# Exploring a minibinder's interface with a CoA-binding protein

The target, a CoA-binding protein from the Terrabacteria group: MANAIAVIGASSNPRKYGNIALKAWRETPWTVYAVNPREDEIEGTPAYDSVLDIPGEVDFATLYVPPRVGFEVADEVIEKGVGAVYLNPGTESPELRRKLEDAGIEVIEACSIIASRQFR

The starting minibinder, 89 residues long: DDDDYDDWDLGDFYALFMDALDLIDELEELLRRLGLRDKEAREELIRFYERRIDKVFEKYAEYFKEQGLEEQYERFKEFFFRTFRLLFQ

Here is the predicted structure of the unmutated complex.
């Protein structure tokens, strides 16, 4: 499987970005992993406690967590060696972008729900 | 302030986002069904939908201003249209 994305902040709540994002990316051929330490299963798939727990490589991560959580998650994303990160509206900051870029990760400031459509 | 892992939701933006997404879905279906290979015709259709989506955003602008969310609304709009243009370029 060459293309995998982790939805960090995936949720079973249909009014949350992380729920909509999980569903949107599952409309693509990509392997989609849900990350949320508060849930065991989301939309019929396992939820991992951390991106570090995902088996295999992860090409993209998309963050749907509050900014403070985003800084904590960034360390895990860096350790995992994720290739690119979507910073969705409200998650981005110059500090977070710099942290990820300094570690060699491409940062994409975009609405990843909409962006998923380019891979359908 | 609660920094819970997944406590961040769309809130007041849900209706706006879903209305705008419906138009993107409609545009994608039209592009697929029509099979437009003429770049000019494709660009005209995309531009037409961009204007329709802009009108959806305009419908909500005063509401978000009244809610004290004007800055968040403008940021959301910026990201939405940036991504829209990348998707359909």
């Amino acid at each position: 499987m060459a293309n995998a994305i982790a939805v960090i902040g995936a949720s079973s709540n249909p009014r949350k970005y992380g729920n909509i994002a999980l569903k949107a990316w599952r409309e693509t051929p990509w392997t989609v992993y849900a990350v949320n330490p508060r849930e065991d299963e989301i939309e019929g798939t396992p939820a991992y406690d951390s991106v570090l727990d995902i088996p295999g490589e992860v090409d993209f991560a998309t963050l749907y967590v509050p900014p403070r959580v985003g800084f904590e998650v960034a360390d895990e994303v860096i350790e995992k060696g994720v290739g690119a990160v979507y910073l969705n509206p409200g998650t981005e900051s110059p500090e977070l972008r710099r942290k990820l870029e300094d570690a060699g990760i491409e940062v994409i400031e975009a609405c990843s729900i909409i962006a998923s459509r380019q891979f359908r | 302030d609660d920094d819970d892992y997944d406590d961040w939701d769309l809130g007041d933006f849900y209706a706006l986002f879903m209305d705008a997404l419906d138009l993107i879905d409609e545009l994608e279906e039209l592009l697929r069904r029509l099979g437009l290979r003429d770049k000019e015709a494709r660009e005209e259709l995309i531009r037409f939908y961009e204007r329709r989506i802009d009108k959806v955003f305009e419908k909500y602008a005063e509401y978000f201003k009244e809610q004290g969310l004007e800055e968040q609304y403008e940021r959301f709009k910026e990201f939405f249209f940036r991504t829209f243009r990348l998707l359909f370029q």

The binder's acidic opening loop lies across target loops bearing Arg15, Lys16 and Asn36. Its first and third helices meet the target's hydrophobic Ile113 and Ile114, flanked by positively charged Arg117 and Arg120.

All structures and binding outcomes here are computed, not measured. Each mutant is made from the best binder so far, the incumbent, and compared with it.

## 1. Glutamate in place of Arg82

Arg82, in the binder's third helix, hydrogen-bonds to the backbone of target Glu109. True or false: glutamate here would cost some binding?

Result: True, predicted binding falls. Glu82 only grazes that residue, probably because it cannot donate the hydrogen bond and carries the same charge.

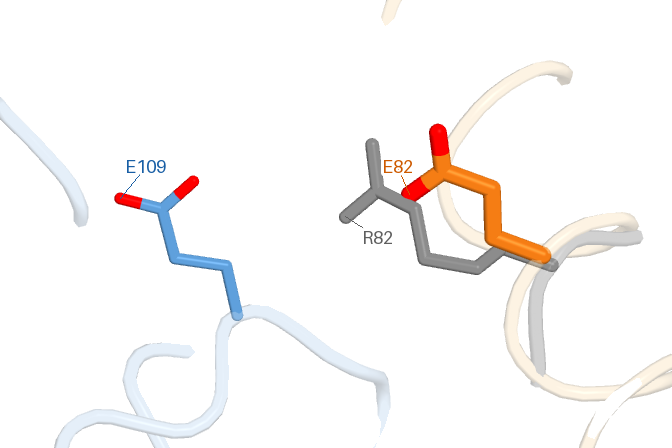
Glutamate (orange) in place of Arg82 (gray), with target Glu109 (blue). Here and below, any dashes link polar atoms that lie close in one sampled model; the text goes by what most predictions agree on, which may be fewer bonds.

## 2. Tryptophan in place of Phe80, asparagine in place of Thr83

Both third-helix residues touch target Ile114. Thr83 also meets target Ala115 and Cys111, hydrogen-bonding to the latter's backbone. What happens to engagement?

Result: Predicted engagement strengthens, making this the incumbent. Both replacements still touch Ile114, while Asn83 keeps the hydrogen bond and reaches target Ala110. This comparison cannot credit either mutation alone.

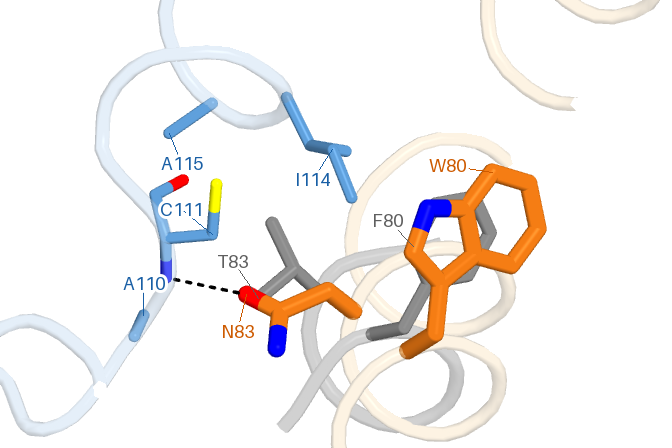
Trp80 and Asn83 replacing phenylalanine and threonine, with target Ala110, Cys111 and Ile114.

## 3. Phenylalanine in place of Trp80

Trp80 rests against target Ile114. Does restoring phenylalanine make binding tighter, looser or the same?

Result: Tighter in the model, and this becomes the incumbent. Phe80 keeps that contact, and binder Asn83 gains packing against target Cys111. Only Asn83 now differs from the start, so it helps on its own, perhaps fitting best beside the smaller ring.

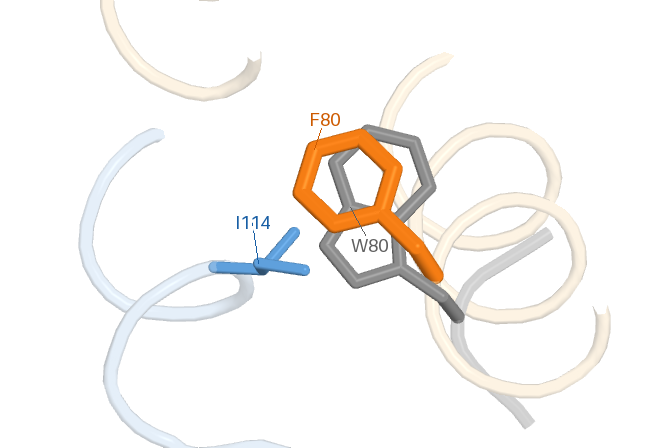
Phenylalanine in place of Trp80, with target Ile114.

## 4. Glutamate in place of Leu10

Leu10, in the opening loop, shares a backbone hydrogen bond with target Arg15 and nestles against Lys16, Tyr17 and Ile20. True or false: glutamate would weaken binding?

Result: True, some computed binding is lost. Glu10 touches target Tyr17 and bonds to its backbone but gives up the other contacts. A charge probably suits this partly hydrophobic patch poorly.

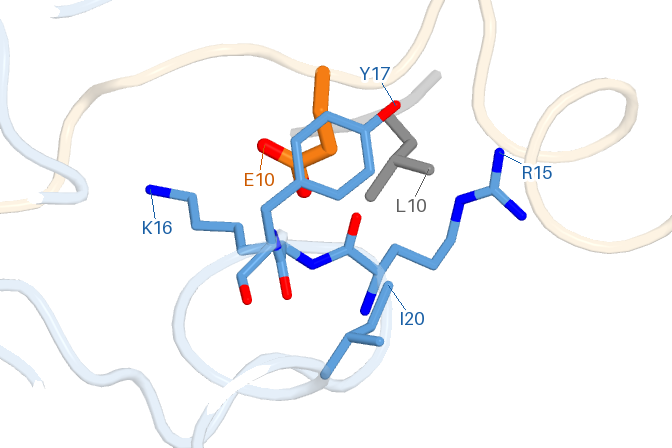
Glutamate in place of Leu10, with target Arg15, Lys16, Tyr17 and Ile20.

## 5. Histidine in place of Asn83

Asn83 hydrogen-bonds to the target's Cys111 backbone and touches Ile114. How would histidine affect engagement?

Result: Predicted engagement is far weaker. No reliable bound structure emerges, so it is only a guess that the ring is too bulky here.

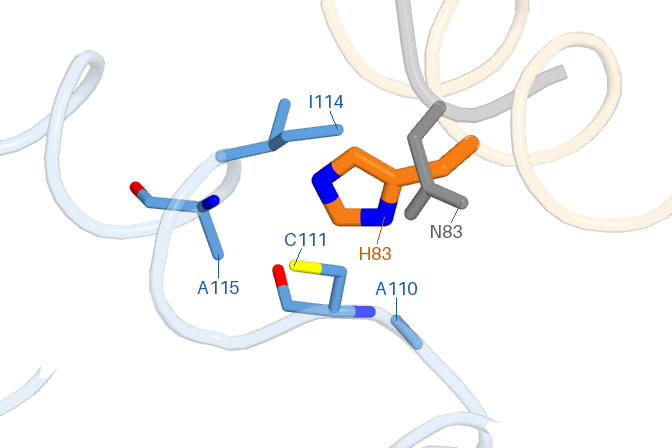
Histidine in place of Asn83, with target Cys111 and Ile114.

## 6. Isoleucine in place of Trp8

The loop's Trp8 lies against target Tyr17, Val65, Pro89 and Gly90, pairing backbones with Tyr17. Tighter, looser or the same with isoleucine?

Result: About the same by prediction, so the incumbent stays. Ile8 keeps the backbone bond and trades target Pro89 for Tyr64 and Pro66. The large ring appears dispensable.

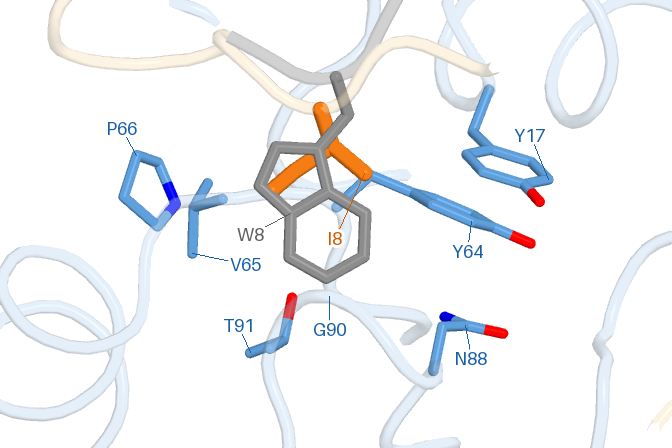
Isoleucine in place of Trp8, with target Tyr17, Tyr64, Val65 and Pro66.

## 7. Glutamate in place of both Asp6 and Asp25

In the loop, Asp6 forms a salt bridge with target Lys16 and hydrogen bonds with Ser11 and Asn36. In the first helix, Asp25 bridges to target Arg117 and Arg120. True or false: lengthening both would cost binding?

Result: True, modelled binding drops. Glu6 keeps those partners, but Glu25 loses both bridges, although binder Glu28 gains one to Arg117. That hints at position 25 without isolating it.

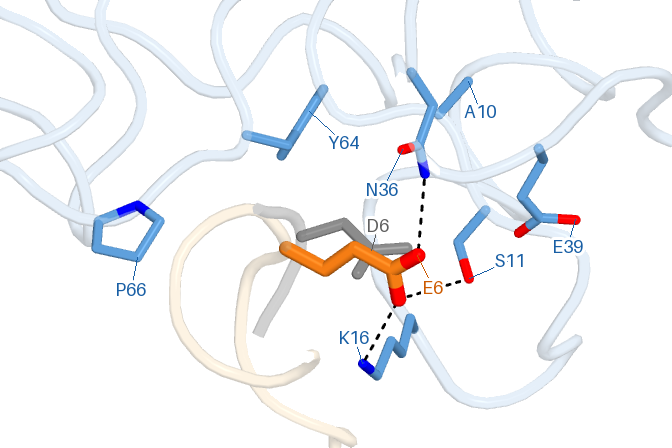
Glutamate in place of Asp6, with target Ser11, Lys16 and Asn36.

## 8. Tryptophan in place of Gly11

The loop's Gly11 hydrogen-bonds through its backbone to target Arg15. What would tryptophan do to engagement?

Result: Far weaker engagement is predicted. Trp11 leans on Arg15 without that bond, binder Tyr5 and Asp6 leave target Gly9, and Asp6 loses target Ser11. The added bulk may shift the loop.

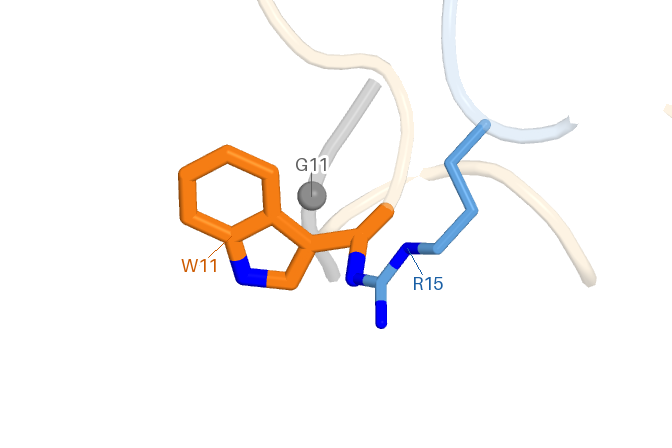
Tryptophan in place of Gly11, with target Arg15.

## 9. Glutamate in place of Asp6

Asp6 contacts target Gly9, Ser11, Lys16 and Asn36, near the like-charged Glu39. Is binding tighter, looser or the same with this mutation alone?

Result: About the same in the model, and Asp6 stays. Glu6 preserves the salt bridge and side-chain hydrogen bonds. This points to binder Glu25 as the liability in mutant 7.

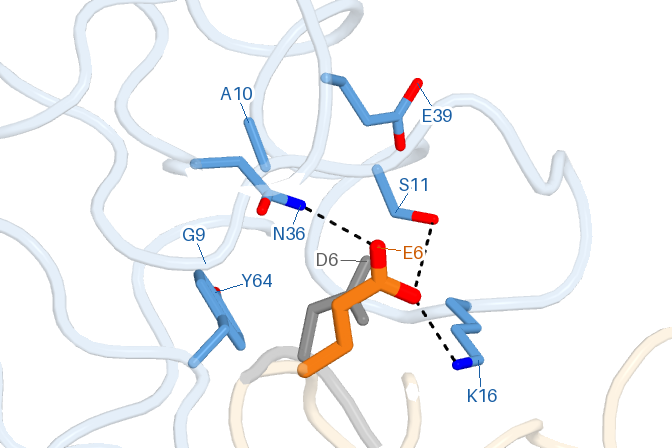
Glutamate in place of Asp6, with target Ser11, Lys16, Asn36 and Glu39.

## 10. Arginine in place of Asp2, lysine in place of Leu21

Asp2, in the loop, bonds through its backbone to target Arg68. Leu21, in the first helix, brushes target Ile113, Ile114 and Arg117. True or false: this pair would reduce binding?

Result: True, and the predicted loss is large, with no trustworthy placement of the binder. Positive charges near target arginines may be repelled, but neither mutation can be singled out.

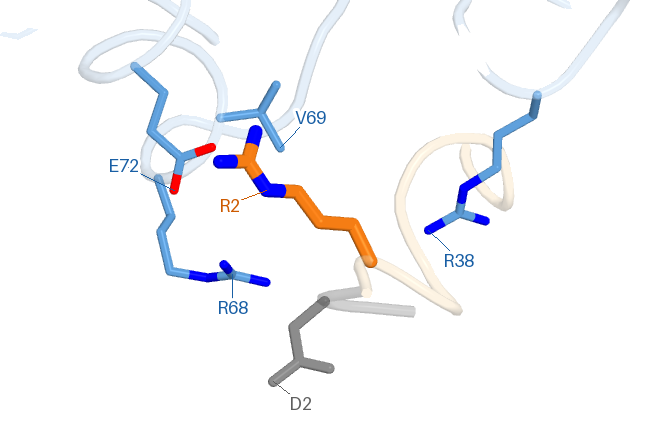
Arginine in place of Asp2, overlaid on the incumbent's pose, with target Arg38 and Arg68.

## 11. Glutamate in place of Asp3

The loop's Asp3 only skims target Arg38 and Arg68. How would engagement respond to a longer acid?

Result: Essentially no change is predicted, and Asp3 stays. Glu3 makes only glancing contact with Arg38, so length probably matters little here.

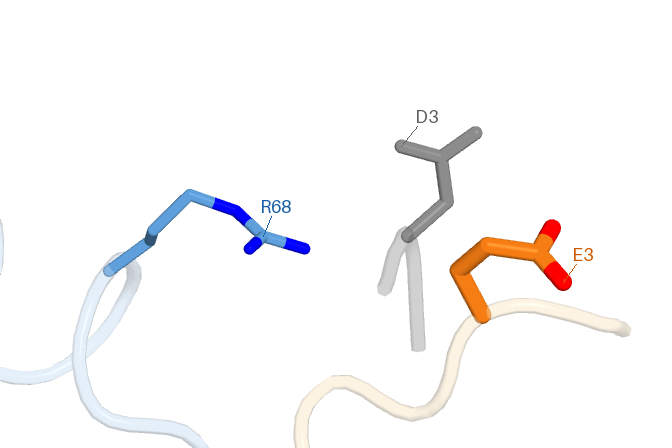
Glutamate in place of Asp3, with target Arg68.

## 12. Glutamine in place of Tyr14

Tyr14, in the first helix, rests on target Arg15 and Ile20. What is your verdict on glutamine: tighter, looser or the same?

Result: Far looser, by prediction. Gln14 touches and hydrogen-bonds to Arg15, but both it and binder Phe17 lose Ile20. The new bond apparently cannot replace the ring's broad packing surface.

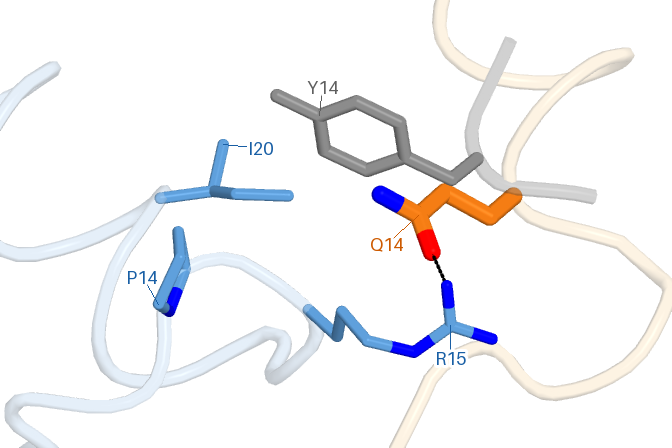
Glutamine in place of Tyr14, with target Pro14, Arg15 and Ile20.

## 13. Glutamine in place of Asp25

Asp25 pairs its charge with target Arg117 and Arg120. True or false: a neutral amide would sacrifice binding?

Result: True, computed binding falls steeply. Gln25 hardly reaches either arginine, and a new bridge from binder Asp3 to target Arg38 does not compensate. Taken with mutant 7, this suggests that both charge and length matter.

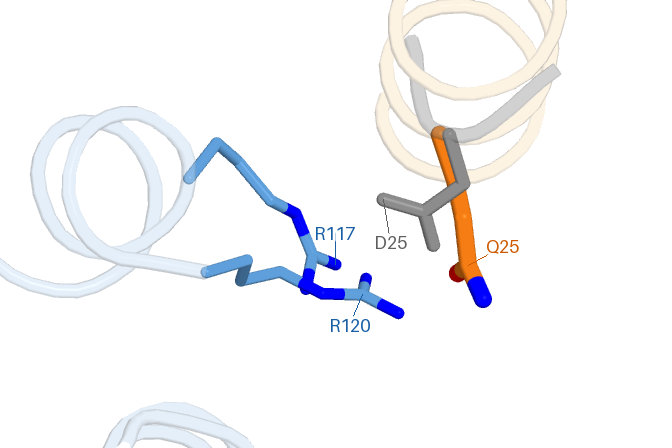
Glutamine in place of Asp25, with target Arg117 and Arg120.

## 14. Tyrosine in place of Asp6

Asp6 makes polar links to target Ser11, Lys16 and Asn36. What does an aromatic ring mean for engagement?

Result: Predicted engagement weakens. Tyr6 loses those links and settles against target Gly9, Asn36, Pro37 and Val65, mostly at binder Tyr5's expense. It seems to displace useful packing rather than add any.

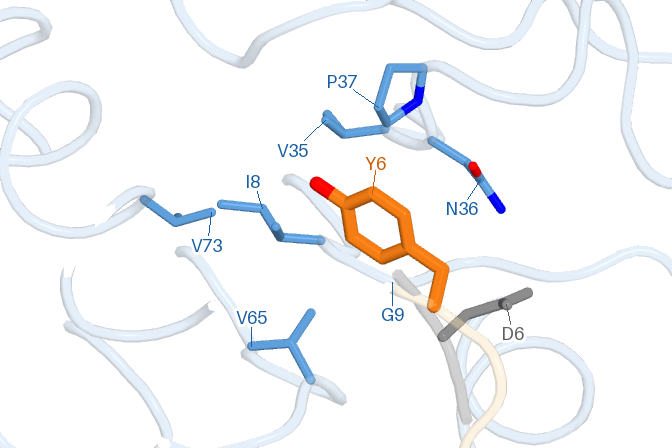
Tyrosine in place of Asp6, with target Gly9, Asn36, Pro37 and Val65.

## 15. Aspartate in place of Trp8

Trp8 still covers target Tyr17, Val65, Pro89 and Gly90. Tighter, looser or the same with a small acid?

Result: Tighter in the model, giving a new incumbent. Asp8 merely brushes target Lys16, so its own contacts do not explain the gain. Binder Asp7 now hydrogen-bonds to the backbone of target Val65, suggesting that the loop resettles favorably.

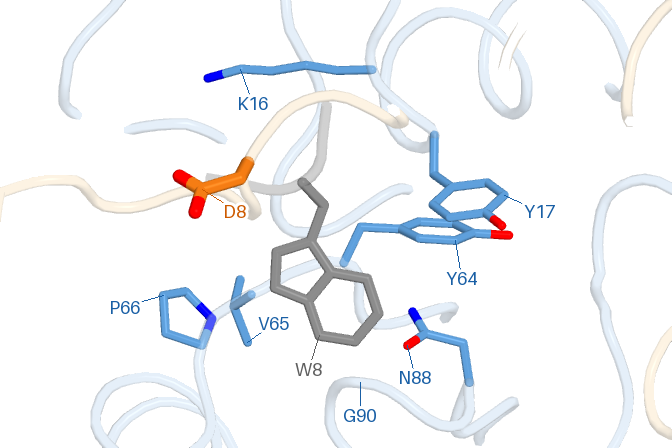
Aspartate in place of Trp8, with target Lys16, Tyr17 and Val65.

## 16. Isoleucine in place of Asp9

The loop's Asp9 lies against target Arg15 and Lys16. True or false: isoleucine would cost binding?

Result: True, predicted binding declines. Ile9 moves to target Tyr17 and Pro89, while binder Asp6 and Gly11 lose their respective hydrogen bonds to target Asn36 and Arg15. The hydrophobic side chain may pull the loop out of position.

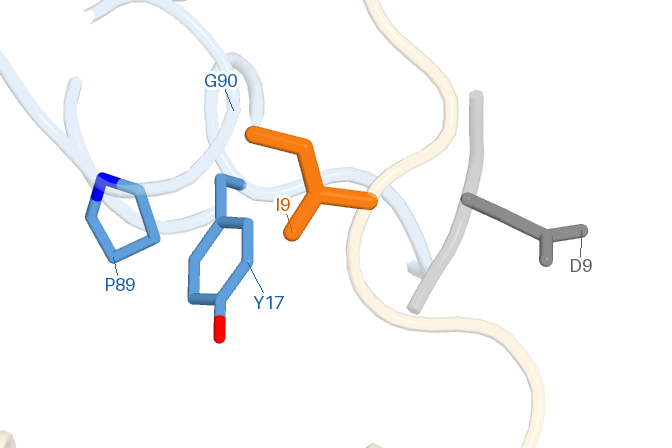
Isoleucine in place of Asp9, with the old binder overlaid on the new pose beside target Tyr17, Pro89 and Gly90.

## What this target wants

The best design is mutant 15, with aspartate in place of Trp8 and asparagine in place of Thr83. It is predicted to bind far better than the start.

Its sequence: DDDDYDDDDLGDFYALFMDALDLIDELEELLRRLGLRDKEAREELIRFYERRIDKVFEKYAEYFKEQGLEEQYERFKEFFFRNFRLLFQ

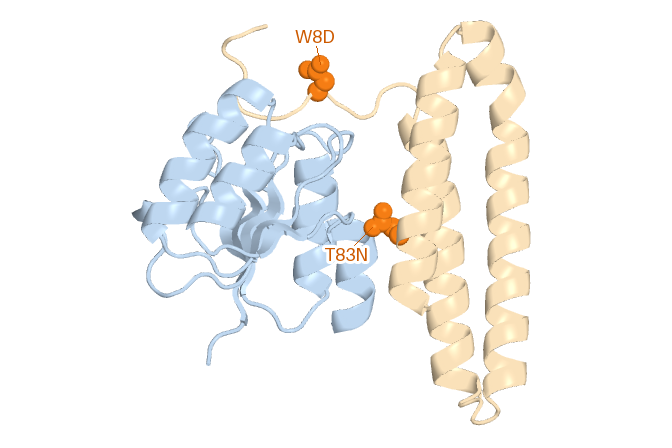
The final complex, with the target pale blue, the binder pale orange, and the binder's new Asp8 and Asn83 side chains as orange spheres.

The predictions favor an acidic, hydrogen-bonded opening loop on the binder: either acid at position 6, aspartate at 8 and 9, hydrophobic leucine at 10 and tiny glycine at 11. Along the helices, they favor aromatic Tyr14 against target Arg15 and Ile20, short, charged Asp25 against target Arg117 and Arg120, and the amide of Asn83 at the backbone of target Cys111. Binder Arg82 is preferred to glutamate. Binder Tyr5, Phe17, Phe79 and Leu87 supply further packing, though none is tested here.

The predictions discourage extra bulk at binder positions 11, 80 and 83, removing the charge at 6, 9 or 25, and adding positive charges at 2 and 21 together. Above all, they suggest that new packing is a poor trade when it disturbs the loop's hydrogen bonds.